Engineer: The target is a PemK/MazF family toxin from a Bacteroidota type II toxin-antitoxin system: MLIRPVVILAETSLDITTCFITTQVQWQESTDALLTPNIINGLKKPSLIRTSKIATLSKSLVKGVLGRLTVTEIANLDTKLKLLLQIS

The starting antibody Fv is: VH: QVQLVQSGGEVKKPGASVKVSCKASGYSSTINVLSWVRQAPGQGLEWMGWINRYAGYSKYAQKVQGRVSMTIDTHTSTANMELRSLRSDDTAVYYCAKLSTSNLPWDPEESMAVWGQGTTVTVSS VL: DVVMTQSPLSLPVTLGQPASISCRSSQSVLDDDGDTRLSWFQQRPGQSPRRLIYKASNRDSGVPDRFSGSGSGTDFTLKISRVEAEDVGVYYCMQGATDAYTFGGGTKVEIK

How does it sit?

Analyst: Every structure and outcome here is predicted, with no binding measurements behind it. Numbering is sequential along each chain; binder residues carry HC (heavy chain) or LC (light chain), and unmarked residues are the target's.

The Fv grips mainly the loop from Thr23 to Thr31. HC Trp50 lies against Val25 and Gln26, and LC Tyr101 against Gln26 and Trp27. Acidic CDR-L1 faces Arg4, Arg50 and Lys53, while CDR-H3 reaches the helix carrying Leu83 and Leu84.

Engineer: What does LC D33N do?

Analyst: It ranks far worse. LC Asp33, in CDR-L1, forms a salt bridge with Arg50; with asparagine, no reliable placement emerges. The amide is similar in size but neutral, so charge probably matters here.

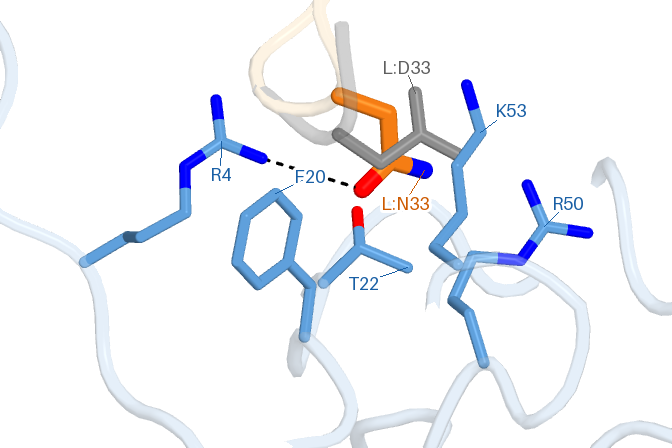
LC D33N beside Arg4, Arg50 and Lys53, with the old side chain gray, the new one orange and target residues blue. Here and below, any dashes link polar atoms that lie close in one sampled model; the description keeps to bonds found in a majority of the models.

Engineer: And HC N103D/LC D32Y?

Analyst: This also ranks far worse, with no dependable complex. LC Asp32 normally hydrogen-bonds to Thr22 and, through its backbone, Arg4; HC Asn103, in CDR-H3, grazes Glu29. Tyrosine may crowd the first site, or aspartate may repel Glu29.

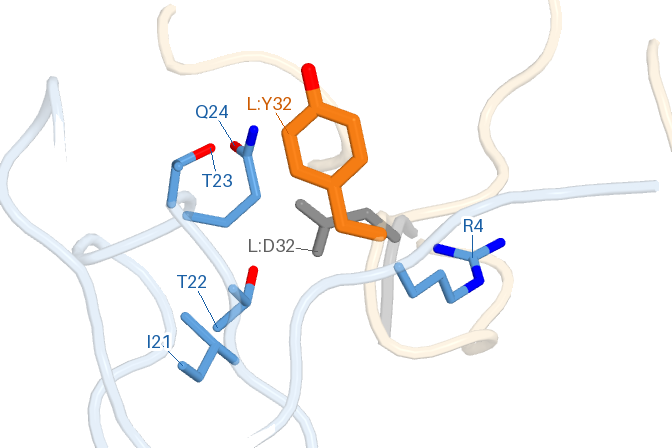
LC D32Y near Arg4, Thr22 and Gln24.

Engineer: What about LC D32E?

Analyst: The ranking is essentially level. Glutamate keeps both hydrogen bonds and, being longer, adds bonds to Thr23 and contact with Gln24. These bring no clear gain, so the start remains the working design.

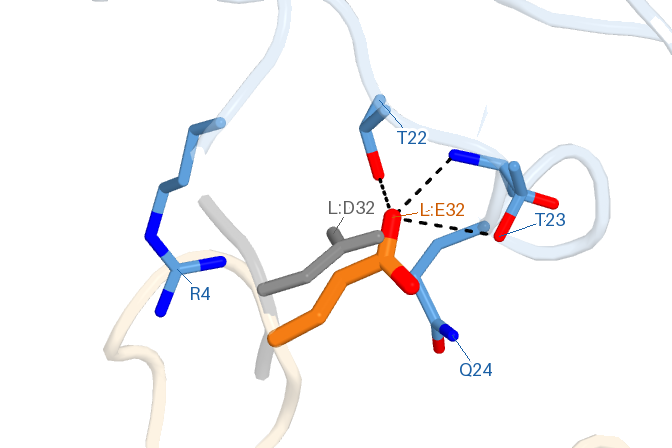
LC D32E among Arg4, Thr22, Thr23 and Gln24.

Engineer: How does LC R37K fare?

Analyst: It ranks worse. Both residues at this CDR-L1 position rest against Trp27 and put positive charge near Arg50, so the contacts don't explain it. Arginine's flat guanidinium may suit the indole ring better.

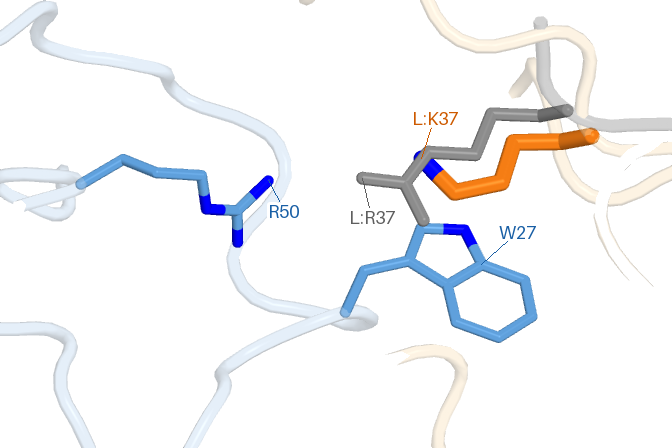
LC R37K with Trp27 and Arg50.

Engineer: And the swap HC N52H?

Analyst: That ranks better and becomes the working design. In CDR-H2, asparagine hydrogen-bonds to Gln28 and the Val25 backbone. Histidine keeps the Gln28 bond and trades the other for contact with Val25 and Leu34, plausibly covering more nonpolar surface. LC Asp33 also gains a salt bridge with Arg4.

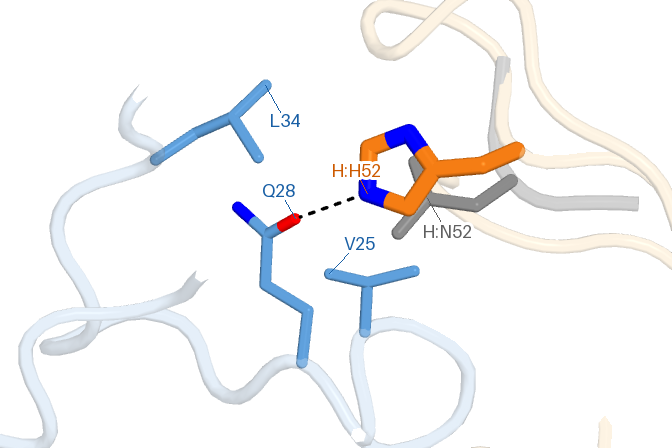
HC N52H beside Val25, Gln28 and Leu34.

Engineer: What happens with HC Y57W/LC G96V?

Analyst: The pair ranks worse. In CDR-H2, tyrosine only skims Val25 and Lys45, whereas tryptophan covers Val25, Leu34 and Pro46. LC Val96 keeps glycine's backbone bond to Trp27, but LC Tyr101 loses that ring. Added bulk may disturb the fit, though either swap could be responsible.

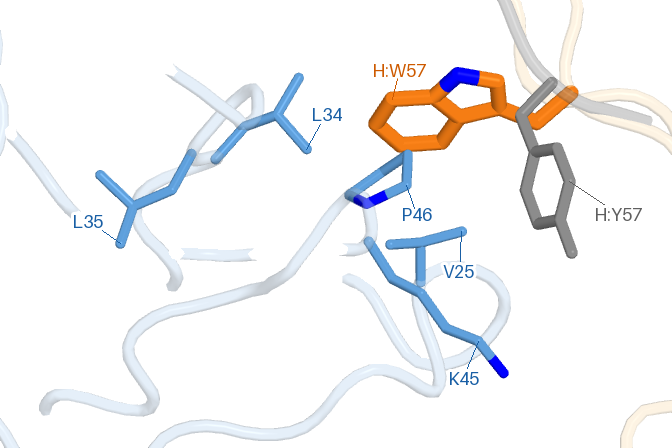
HC Y57W near Val25, Leu34 and Pro46.

Engineer: Then HC H52M/LC D33N/LC T98R?

Analyst: Together they rank far worse. HC Met52 touches Val25, Leu34 and Pro46 but drops the Gln28 bond. LC Asn33 bonds to Thr22 and Lys53 yet forfeits both arginine salt bridges. LC Arg98 retains the backbone bond to Gln26. Given the first step, the missing charge is the likeliest cause.

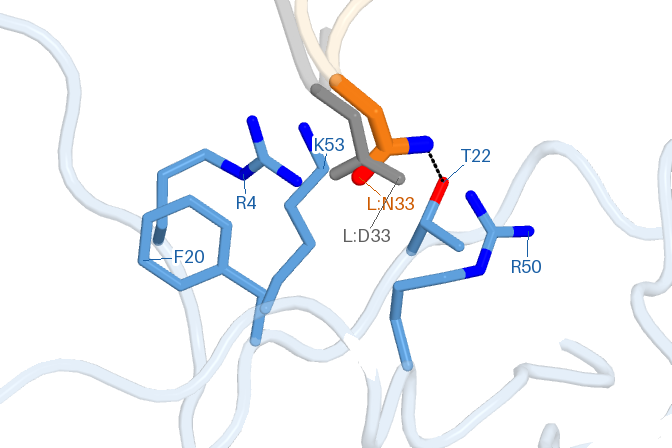
LC D33N with Arg4, Thr22, Arg50 and Lys53.

Engineer: How about LC D32E/Y101N?

Analyst: This combination ranks better and is carried forward. LC Glu32 again extends to Thr23 and Gln24. In CDR-L3, LC Asn101 replaces tyrosine's contact with Gln26 and Trp27 by a hydrogen bond to Gln26. HC Trp50 now bonds to Gln26 too, and HC Leu99 meets Trp27, although LC Thr98 loses its Gln26 bond. Glutamate alone made little difference earlier, which hints that pairing side chains with Gln26's amide helps, but asparagine isn't isolated.

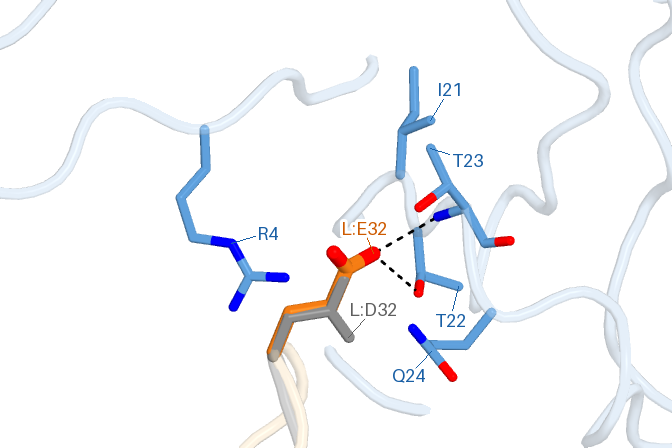
LC D32E alongside Arg4, Thr22, Thr23 and Gln24.

Engineer: What comes of HC H52A/LC E32Y/LC D35W?

Analyst: It ranks far worse, and the complex can't be placed with confidence. Alanine cannot reproduce histidine's Gln28 bond, tyrosine replaces the acid beside Thr22, and tryptophan removes the Lys53 salt bridge. Any of these could matter.

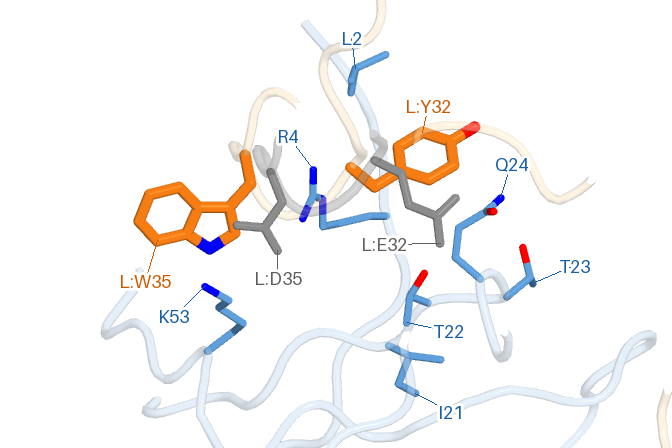
LC E32Y/D35W near Arg4, Thr22 and Lys53.

Engineer: And HC V33I/HC D107N/LC N101Y?

Analyst: The design ranks worse. HC Ile33, in CDR-H1, touches Gln26 as valine does, and HC position 107 makes no lasting contact either way. LC Tyr101 returns to Gln26 and Trp27, while the Gln26 bonds from LC Asn101 and HC Trp50 disappear. That fits a preference for polar partners there, without proving it.

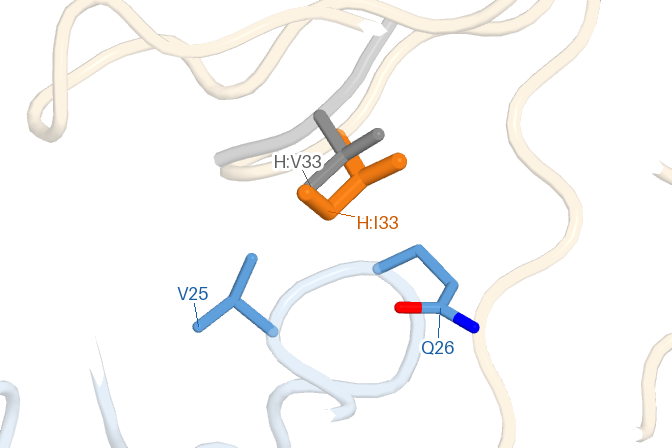
HC V33I beside Val25 and Gln26.

Engineer: What if HC H52N restores the original residue?

Analyst: It ranks about the same, so histidine stays. Asparagine keeps the Gln28 bond and recovers the Val25 backbone bond, giving up Leu34. Histidine's earlier advantage apparently depends on the surrounding residues.

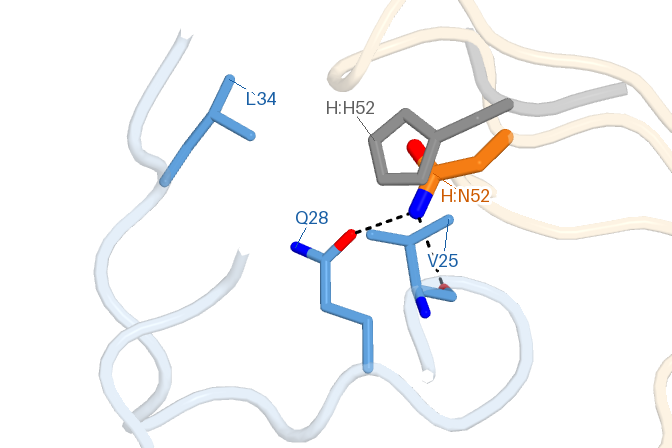
HC H52N with Val25, Gln28 and Leu34.

Engineer: How does HC T101K/LC D33G/LC D99P do?

Analyst: The result ranks far worse. LC Gly33 keeps only a backbone bond to Lys53, losing Thr22 and the salt bridges with Arg4 and Arg50. HC Lys101 merely brushes Gln28 and Glu29, and LC Pro99 Gln24 and Gln26, like their predecessors. Losing LC Asp33 is again the main suspect.

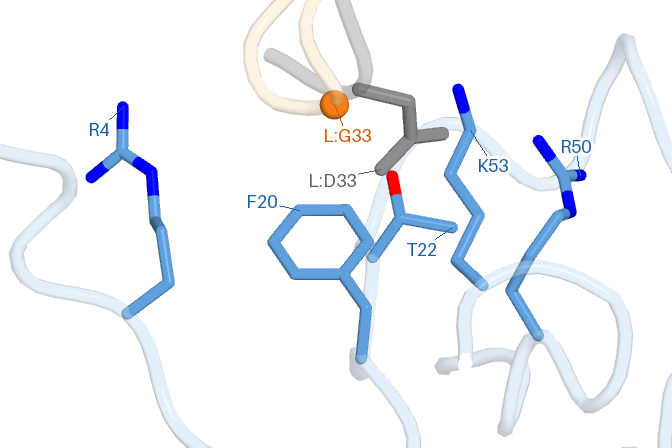
LC D33G near Arg4, Thr22, Arg50 and Lys53.

Engineer: And HC N32T/L99S/T101V?

Analyst: That step ranks worse. HC Thr32, in CDR-H1, hardly reaches Gln28, which asparagine rests against. In CDR-H3, HC Ser99 gives up leucine's contact with Trp27, and HC Val101 loses threonine's faint touch on Gln28 and Glu29. HC Ser111 picks up Trp27, but the central loop is probably less well enclosed.

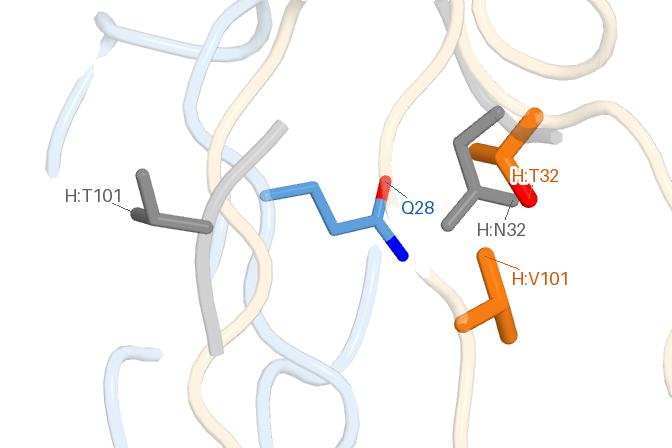
HC N32T/T101V around Gln28.

Engineer: What about HC H52N/Y54E/T101H?

Analyst: These rank better, giving a new working design. In CDR-H2, HC Glu54 hydrogen-bonds to Gln28 and leans on Leu34, which tyrosine only grazes. HC Asn52 bonds to Gln28 and the Val25 backbone, and HC Asn32 gains a Gln28 bond too. HC His101 just skims Glu29, and LC Asp33 loses its bridge to Arg4. Since H52N alone changed little, the polar network that glutamate joins is a plausible explanation, though HC His101 may contribute.

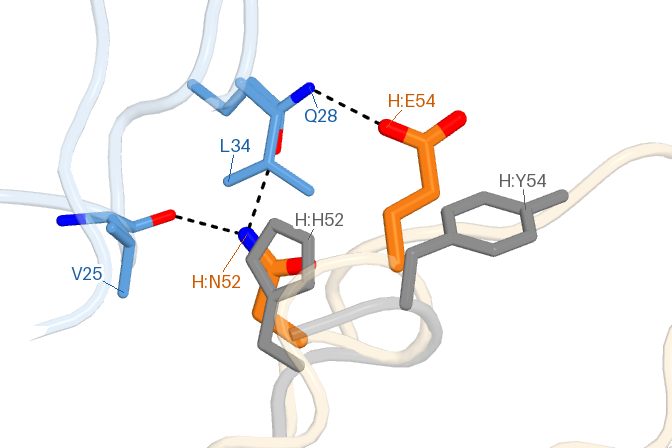
HC H52N/Y54E beside Val25, Gln28 and Leu34.

Engineer: And HC E110L/LC V29L?

Analyst: The ranking hardly moves, and the working design stands. Neither position, in CDR-H3 and CDR-L1 respectively, holds a consistent contact before or after, which probably explains the tolerance.

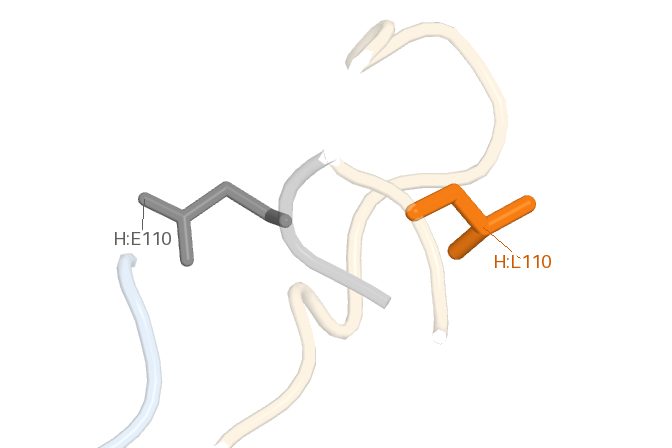
HC E110L, with no target residue close enough to draw.

Engineer: Which design comes out best overall?

Analyst: The one carrying HC Y54E/T101H and LC D32E/Y101N, with HC Asn52 back as it began. It ranks far better than the start, and its predicted interface is confident.

Its sequence is: VH: QVQLVQSGGEVKKPGASVKVSCKASGYSSTINVLSWVRQAPGQGLEWMGWINREAGYSKYAQKVQGRVSMTIDTHTSTANMELRSLRSDDTAVYYCAKLSHSNLPWDPEESMAVWGQGTTVTVSS VL: DVVMTQSPLSLPVTLGQPASISCRSSQSVLDEDGDTRLSWFQQRPGQSPRRLIYKASNRDSGVPDRFSGSGSGTDFTLKISRVEAEDVGVYYCMQGATDANTFGGGTKVEIK

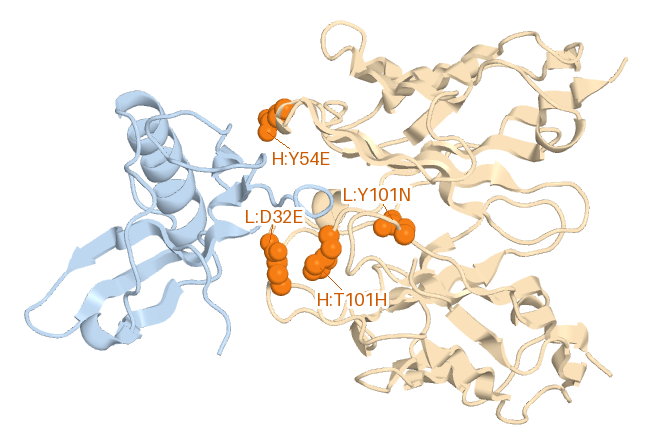
The final complex, with the target pale blue, the binder pale orange and side chains differing from the start as orange spheres.

Engineer: So what does this target want from a binder?

Analyst: The predictions favor an acidic CDR-L1, above all LC Asp33 against Arg50, with LC Asp35 facing Lys53 and either acid at LC position 32 beside Thr22. They favor hydrogen-bonding side chains around the glutamines: LC Asn101 and HC Trp50 for Gln26, and HC Asn32, HC Glu54 and asparagine or histidine at HC position 52 for Gln28. Trp27 appears to suit enclosure by HC Leu99 and LC Arg37.

Avoid removing the charge at LC position 33 or putting lysine at LC position 37. Aromatics at LC positions 32 and 35, and extra bulk at HC position 57 or LC position 96, are also suspect, though that evidence comes only from combined swaps.